# Reading the interface between a minibinder and glutathione peroxidase

The target, a glutathione peroxidase from Alphaproteobacteria: MRNLLNTGLCGFICLMIGNSAMASDKATNAYDFSFPSIDGGEIDLADYRGKAVLVVNTASMCGYTPQYTGLQALWSDYRADGLVVLGVPSGDFGGQEYADDSEIKDFCTVNFDVDFPMTTKQSVRGEDAHPFFKWAEAELGSDQAPKWNFHKYLVDPNGNLVASFATRIKPEDDVVVSAIKEALSGS

The starting minibinder, 65 residues long: MTKEEFSEKFAEVNELTDEQGDRVLRAIQFEEGKEIFKELYQFYLDNGLEKGLERFYEIYEEKIQ

Predicted complex (target, then binder):
Amino acid sequence: MRNLLNTGLCGFICLMIGNSAMASDKATNAYDFSFPSIDGGEIDLADYRGKAVLVVNTASMCGYTPQYTGLQALWSDYRADGLVVLGVPSGDFGGQEYADDSEIKDFCTVNFDVDFPMTTKQSVRGEDAHPFFKWAEAELGSDQAPKWNFHKYLVDPNGNLVASFATRIKPEDDVVVSAIKEALSGS
Amino acid sequence: MTKEEFSEKFAEVNELTDEQGDRVLRAIQFEEGKEIFKELYQFYLDNGLEKGLERFYEIYEEKIQ
């Protein structure tokens, strides 16, 4: 029996390289990224396929920390409908975050009853930014990149970055809630 | 005017940068003076953002880090 399957698979792999060039346009989405979990292990965004993900850079010593309450409410209200709220702690704006991830977790849990997933502390701007934030800035432009703590990015159920919301836009504001509902409807 | 009303009308108003808003919110974190918030907000309305911030910083300069 000739090994034509191996030769055909090699030819298919070469076509997959060509398809990878076209799939490169498909591969530039949220599912290429992961974060270390504050609880240990990894948060792989590919595990959130079919869900909307609200990605929020946070800081514990910021004047906008009351937004944790609204973020927790969104999580509680929409998690059954397919929303994930993902908190990404950062010290990049004003140095307003604890050094230790355990202190970050304790602050959020004790003060705001947060139980949505959170990453370890990350950089969210500039050359040292986590790859997700570099990608998001490339996708939506610098004008829609984080300018302060509690900036929000919305990823739809197909892994596309579809919106951003500046710091002062509260999680419970109609513009945020409407965008989440639209994303969840498969728009 | 409560602290919460003042923050929504001044610190989170779209004329402030997010950093300026943060500084205002942190400075008033333990403030209990409802009349001072009414006076500061009215001064802002009467004089515009630049003078409103200047007046705020005159009062709270030692609390702003």

The site consisted largely of target loops, which presented Gly63, Gln96, Trp148, Thr167 and Lys170, together with Tyr64 in a helix. Binder helix 2 lay against Gly63, Tyr64 and Trp148, while Glu12 of binder helix 1 formed a salt bridge with Lys170.

All structures were computer models, and all effects on binding were predicted from them rather than measured. Each mutant was built from the parent sequence, meaning the best design so far, and its substitutions were kept only if it ranked higher.

## Helix 1 and its surroundings

The first mutant was Glu8Arg + Ala11Val + Leu25Arg. In binder helix 1, Glu8 had grazed target Lys170 and Ala11 had grazed Tyr64, while Leu25 in helix 2 had rested on Gly63 and Tyr64. Predicted association was strongly disfavored relative to the parent sequence, and no reliable bound arrangement emerged. Positive charge near Lys170 or the loss of a nonpolar contact at position 25 could have been responsible, but the effects could not be separated.

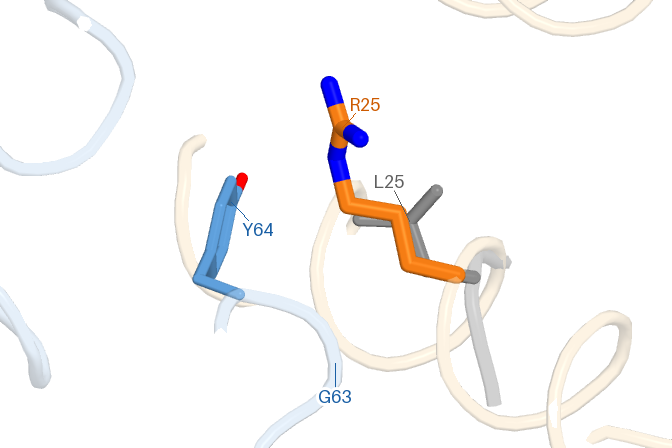
Leu25Arg beside target Gly63 and Tyr64, with the old side chain gray, the new one orange and target residues blue. In every panel, a dashed line is a polar contact in that particular model; the text counts only contacts that most of the models share.

Glu8Asp shortened the acidic side chain that had only brushed target Lys170. This mutant came out ahead in the prediction and became the parent sequence. Asp8 formed a salt bridge with Lys170. Since the charge was unchanged, the gain probably came from geometry, with the shorter, less flexible side chain holding its carboxylate where the lysine could meet it.

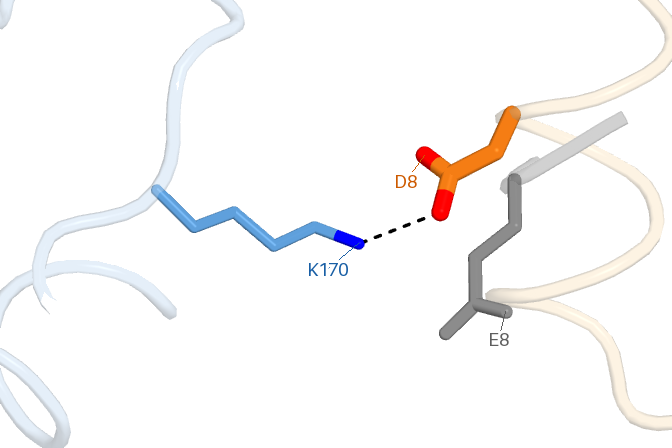
Glu8Asp with target Lys170.

Ala11Leu enlarged a helix 1 residue that, in this parent, lay against target Arg168. The mutant was predicted to be a much stronger binder and was carried forward. Leu11 kept that contact and added a backbone hydrogen bond to Arg168, although binder Thr17 lost its own backbone bond to Arg168 and binder Arg26 lost contact with Gly63. Arginine has a hydrocarbon stem beneath its charged tip, which leucine likely covered better than alanine could.

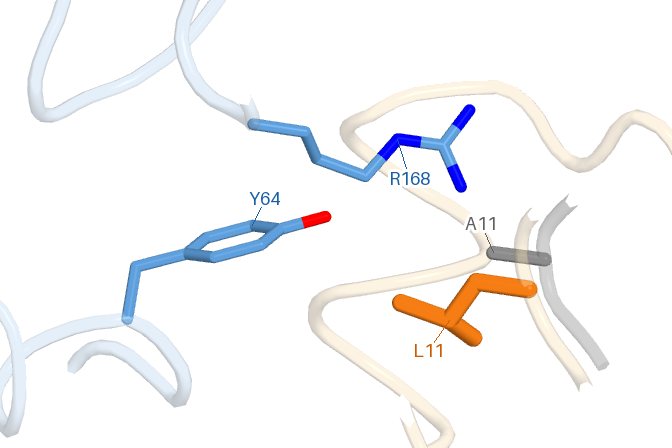
Ala11Leu with target Tyr64 and Arg168.

Leu11Asp put a negative charge in place of the leucine lying on target Arg168. Modelled association was heavily disfavored, and the binder could not be placed with confidence. An acid beside an arginine can look attractive, but here the lost nonpolar surface and the cost of stripping water from a carboxylate probably outweighed any attraction.

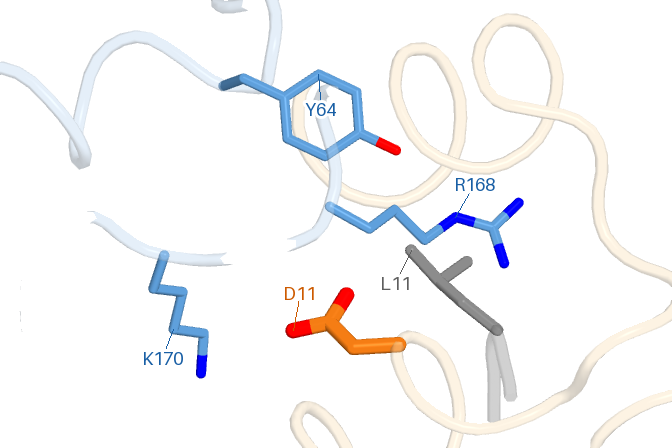
Leu11Asp with target Tyr64, Arg168 and Lys170.

## Helix 2, the loop before it and the amino terminus

Thr17Asp + Asp18Gln + Glu19Tyr altered the entrance to binder helix 2. Loop residue Thr17 had lightly touched target Tyr64 and Arg168. Asp18 had made a salt bridge with Arg168, a backbone hydrogen bond to Tyr64 and contacts with Trp148 and Thr167, while Glu19 had leaned on Trp148. The mutant fell far behind its parent in the prediction and gave no dependable complex. Losing the salt bridge was a plausible cause, though any of the substitutions could have contributed.

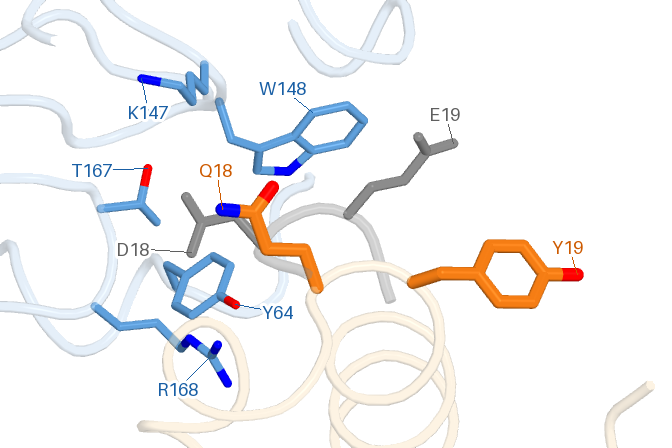
Asp18Gln and Glu19Tyr, overlaid on the earlier design's pose, with target Tyr64, Lys147, Trp148, Thr167 and Arg168.

Arg26Ser trimmed a long helix 2 side chain that had touched target Cys62. Predicted binding was neither stronger nor weaker, so the parent stayed. Ser26 hydrogen bonded to the backbone of Gly63, and binder Asp22 picked up contact with Cys62. The new interactions seemingly made up for the one removed.

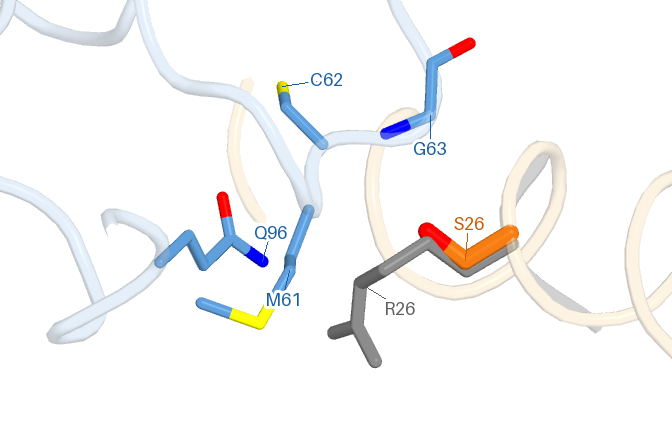
Arg26Ser with target Met61, Cys62, Gly63 and Gln96.

Lys3Gln removed a charge near the start of binder helix 1, where lysine had made no lasting contact with the target. Computed association was on par with the parent sequence, and the substitution was not kept. Gln3 made no lasting contact either, which probably explained the indifference.

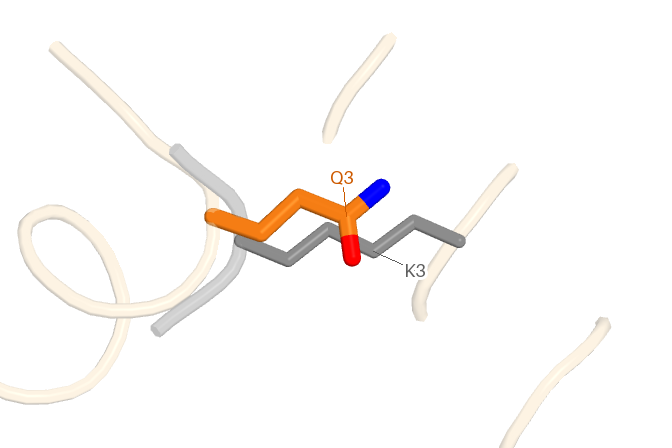
Lys3Gln, with no target residue near enough to be drawn.

Gln29Ser shortened a helix 2 residue that had hydrogen bonded to the backbone of target Gly63. The prediction put this mutant far behind its parent. Ser29 had no stable contact with the target, and binder Asp22 lost its backbone hydrogen bond to Tyr64. Serine was likely too short to span the gap, and the change at Asp22 suggested that the helix sat differently as a result.

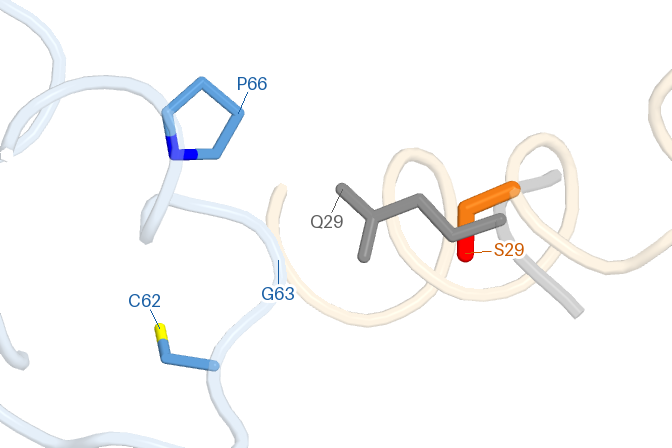
Gln29Ser with target Cys62, Gly63 and Pro66.

Asp22Lys reversed a charge in the middle of helix 2. Asp22 had nestled against target Tyr64 and Trp148, hydrogen bonding to Gln96, Trp148 and the Gly63 backbone, with a further backbone bond to Tyr64. The mutant was predicted to be a far weaker binder, with no credible docked position. A compact carboxylate can accept hydrogen bonds from several directions, a role that lysine, a long donor, presumably could not fill.

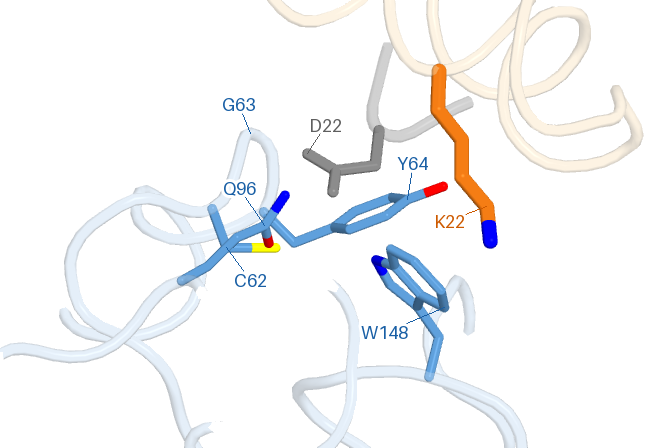
Asp22Lys, overlaid on the earlier design's pose, with target Cys62, Gly63, Tyr64, Gln96 and Trp148.

Asp18Phe placed an aromatic ring where the binder's aspartate had paired with target Arg168 and contacted Tyr64, Trp148 and Thr167. Predicted association was strongly disfavored, and the model settled on no trustworthy complex. Despite the aromatic neighbors, this position appeared to need its negative charge, its small size or both.

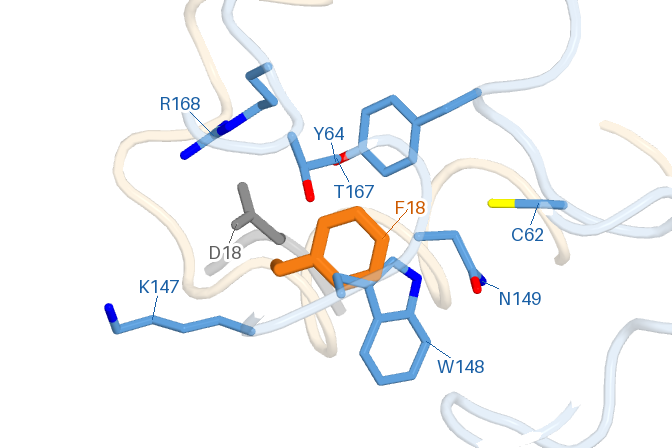
Asp18Phe, overlaid on the earlier design's pose, with target Cys62, Tyr64, Lys147, Trp148, Asn149, Thr167 and Arg168.

In Lys3Gln + Arg26Ser + Gln29Arg, the replaced lysine had lacked a steady partner, the arginine had touched target Cys62, and the glutamine had bonded to the Gly63 backbone. The mutant came out behind in the prediction. Gln3 remained unengaged, Ser26 and Arg29 both bonded to the Gly63 backbone, Arg29 touched Pro66, and binder Asp22 gained contact with Cys62. These contacts did not explain the decline. Gln29Arg was the likeliest cause, since the others had each been neutral alone, though a combined effect remained possible.

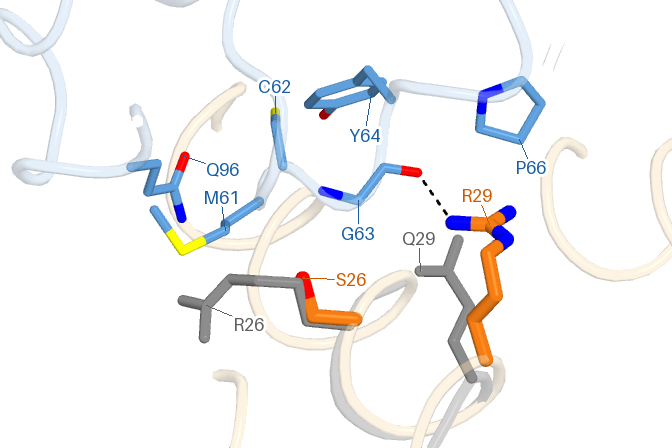
Gln29Arg and Arg26Ser with target Met61, Cys62, Gly63, Tyr64, Pro66 and Gln96.

## The surfaces of target Tyr64, Arg168 and Trp148

Leu25Tyr introduced a ring where helix 2 had rested on target Gly63 and Tyr64. Expected binding was about the same, and leucine was retained. Tyr25 covered the same residues, suggesting that either an aliphatic or an aromatic surface served here and that extra bulk added little.

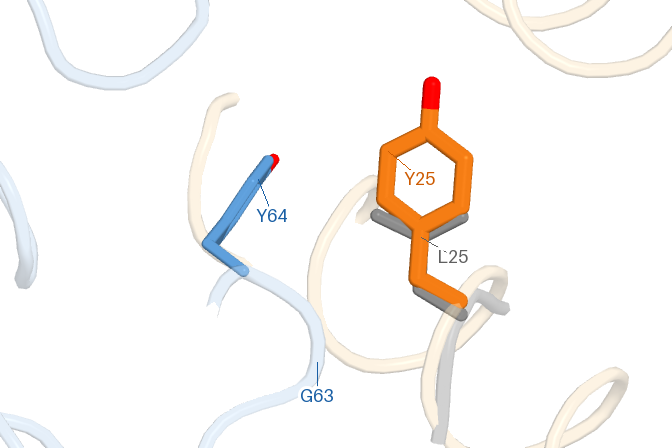
Leu25Tyr with target Gly63 and Tyr64.

Leu11Glu replaced the helix 1 leucine on target Arg168 with an acid longer than aspartate. Computed association was sharply disfavored, and no convincing bound structure resulted. The added reach did not rescue an acid, consistent with a need for nonpolar contact at this position.

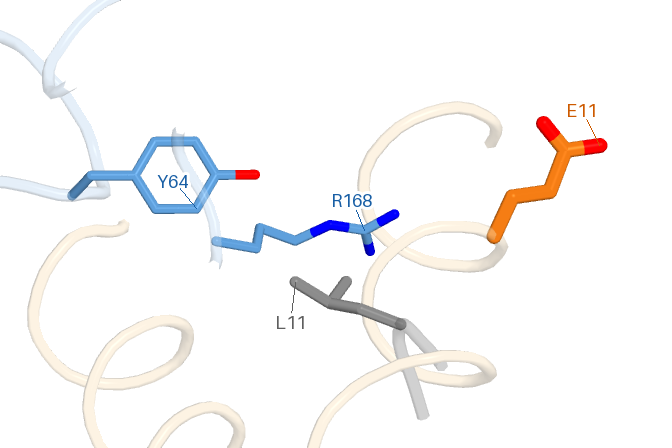
Leu11Glu, overlaid on the earlier design's pose, with target Tyr64 and Arg168.

Glu19Phe exchanged the helix 2 glutamate leaning on target Trp148 for an aromatic residue. The mutant trailed its parent in the prediction. Phe19 still lay against Trp148, so the contacts offered no clear explanation. Glutamate may have been better suited to touching the ring while keeping its tip in water.

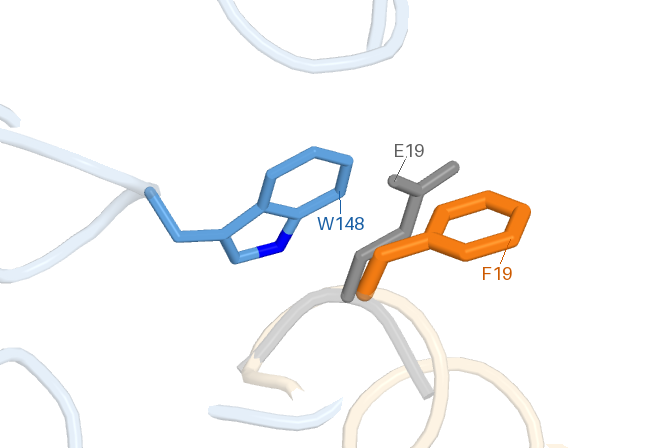
Glu19Phe with target Trp148.

Leu11Lys brought a positive charge to the binder position that lay against target Arg168. It was predicted to make a much weaker binder, for which no reliable placement was found. Repulsion from Arg168 may have contributed, but because both acids had also fared badly, the simpler inference was that this spot disfavored charge of either sign.

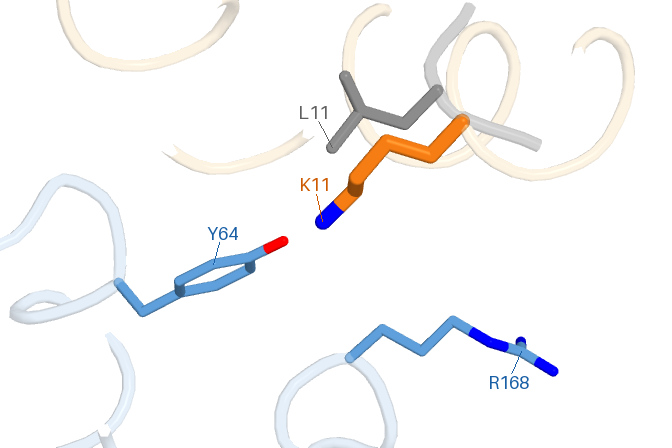
Leu11Lys with target Tyr64 and Arg168.

## The flanks and center of the interface

Asp8Tyr + Arg26Ser + Phe30Ser changed both flanks of the binder's contact surface. Asp8 had formed a salt bridge with target Lys170, Arg26 had touched Cys62, and loop residue Phe30 had made no persistent contact. Predicted association was favored, and this mutant became the parent sequence.

Tyr8 lay against target Tyr64, Arg168 and Lys170 and hydrogen bonded to Gln67. Ser26 bonded to the Gly63 backbone, while Ser30 had no steady partner. Binder Asp22 gained contact with Cys62 but lost its backbone bond to Tyr64. Tyrosine's broad ring and polar tip plausibly offered more than an exposed salt bridge, but neither Asp8Tyr nor Phe30Ser was tested alone, so the gain belonged to the combination.

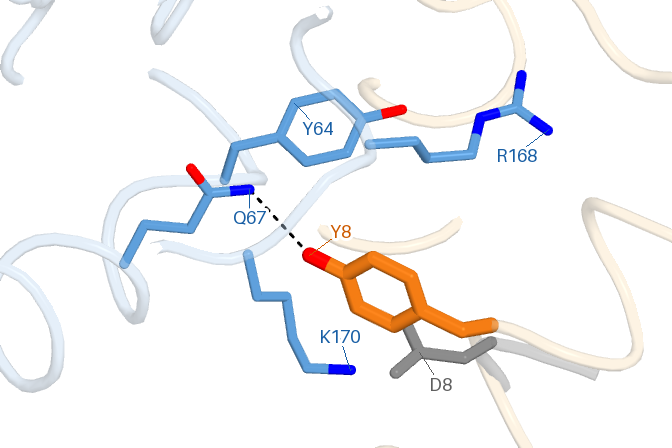
Asp8Tyr with target Tyr64, Gln67, Arg168 and Lys170.

Asp22Val put a small nonpolar side chain where the binder's aspartate had touched target Cys62, Tyr64 and Trp148 and bonded to Gly63, Gln96 and Trp148. The prediction placed it far behind the parent, without a dependable complex. Valine is close to aspartate in size, but like lysine it has no side-chain acceptor, so lost hydrogen bonds probably accounted for both results.

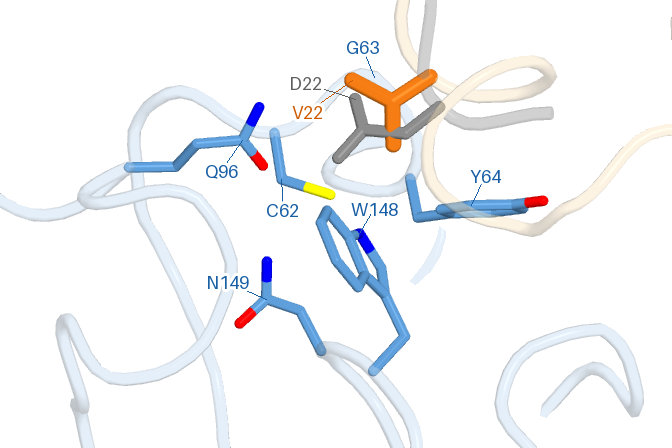
Asp22Val with target Cys62, Gly63, Tyr64, Gln96, Trp148 and Asn149.

## The interface as a whole

The best design overall carried Glu8Tyr + Ala11Leu + Arg26Ser + Phe30Ser relative to the start. It ranked far above the starting design in predicted binding, and its interface was modelled with confidence.

Its sequence: MTKEEFSYKFLEVNELTDEQGDRVLSAIQSEEGKEIFKELYQFYLDNGLEKGLERFYEIYEEKIQ

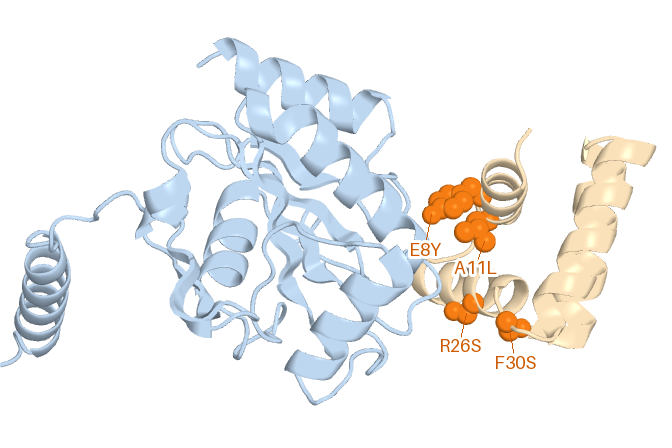
The whole final complex, with the target pale blue, the binder pale orange and side chains that differ from the start as orange spheres.

On binder helix 2, the predictions favored short acids at positions 18 and 22, with Asp18 pairing with target Arg168 and Asp22 accepting hydrogen bonds from Gly63, Gln96 and Trp148. They also favored glutamine at 29, long enough to reach the Gly63 backbone. On helix 1, they favored nonpolar leucine at 11 against Arg168. At position 8, aspartate outranked glutamate, and tyrosine featured in the best combination. Positions 3, 25 and 26 were more forgiving, tolerating glutamine, tyrosine and serine, respectively.

The changes to avoid, by these predictions, were charge of either sign at 11, phenylalanine at 18 or 19, lysine or valine at 22, and serine or possibly arginine at 29.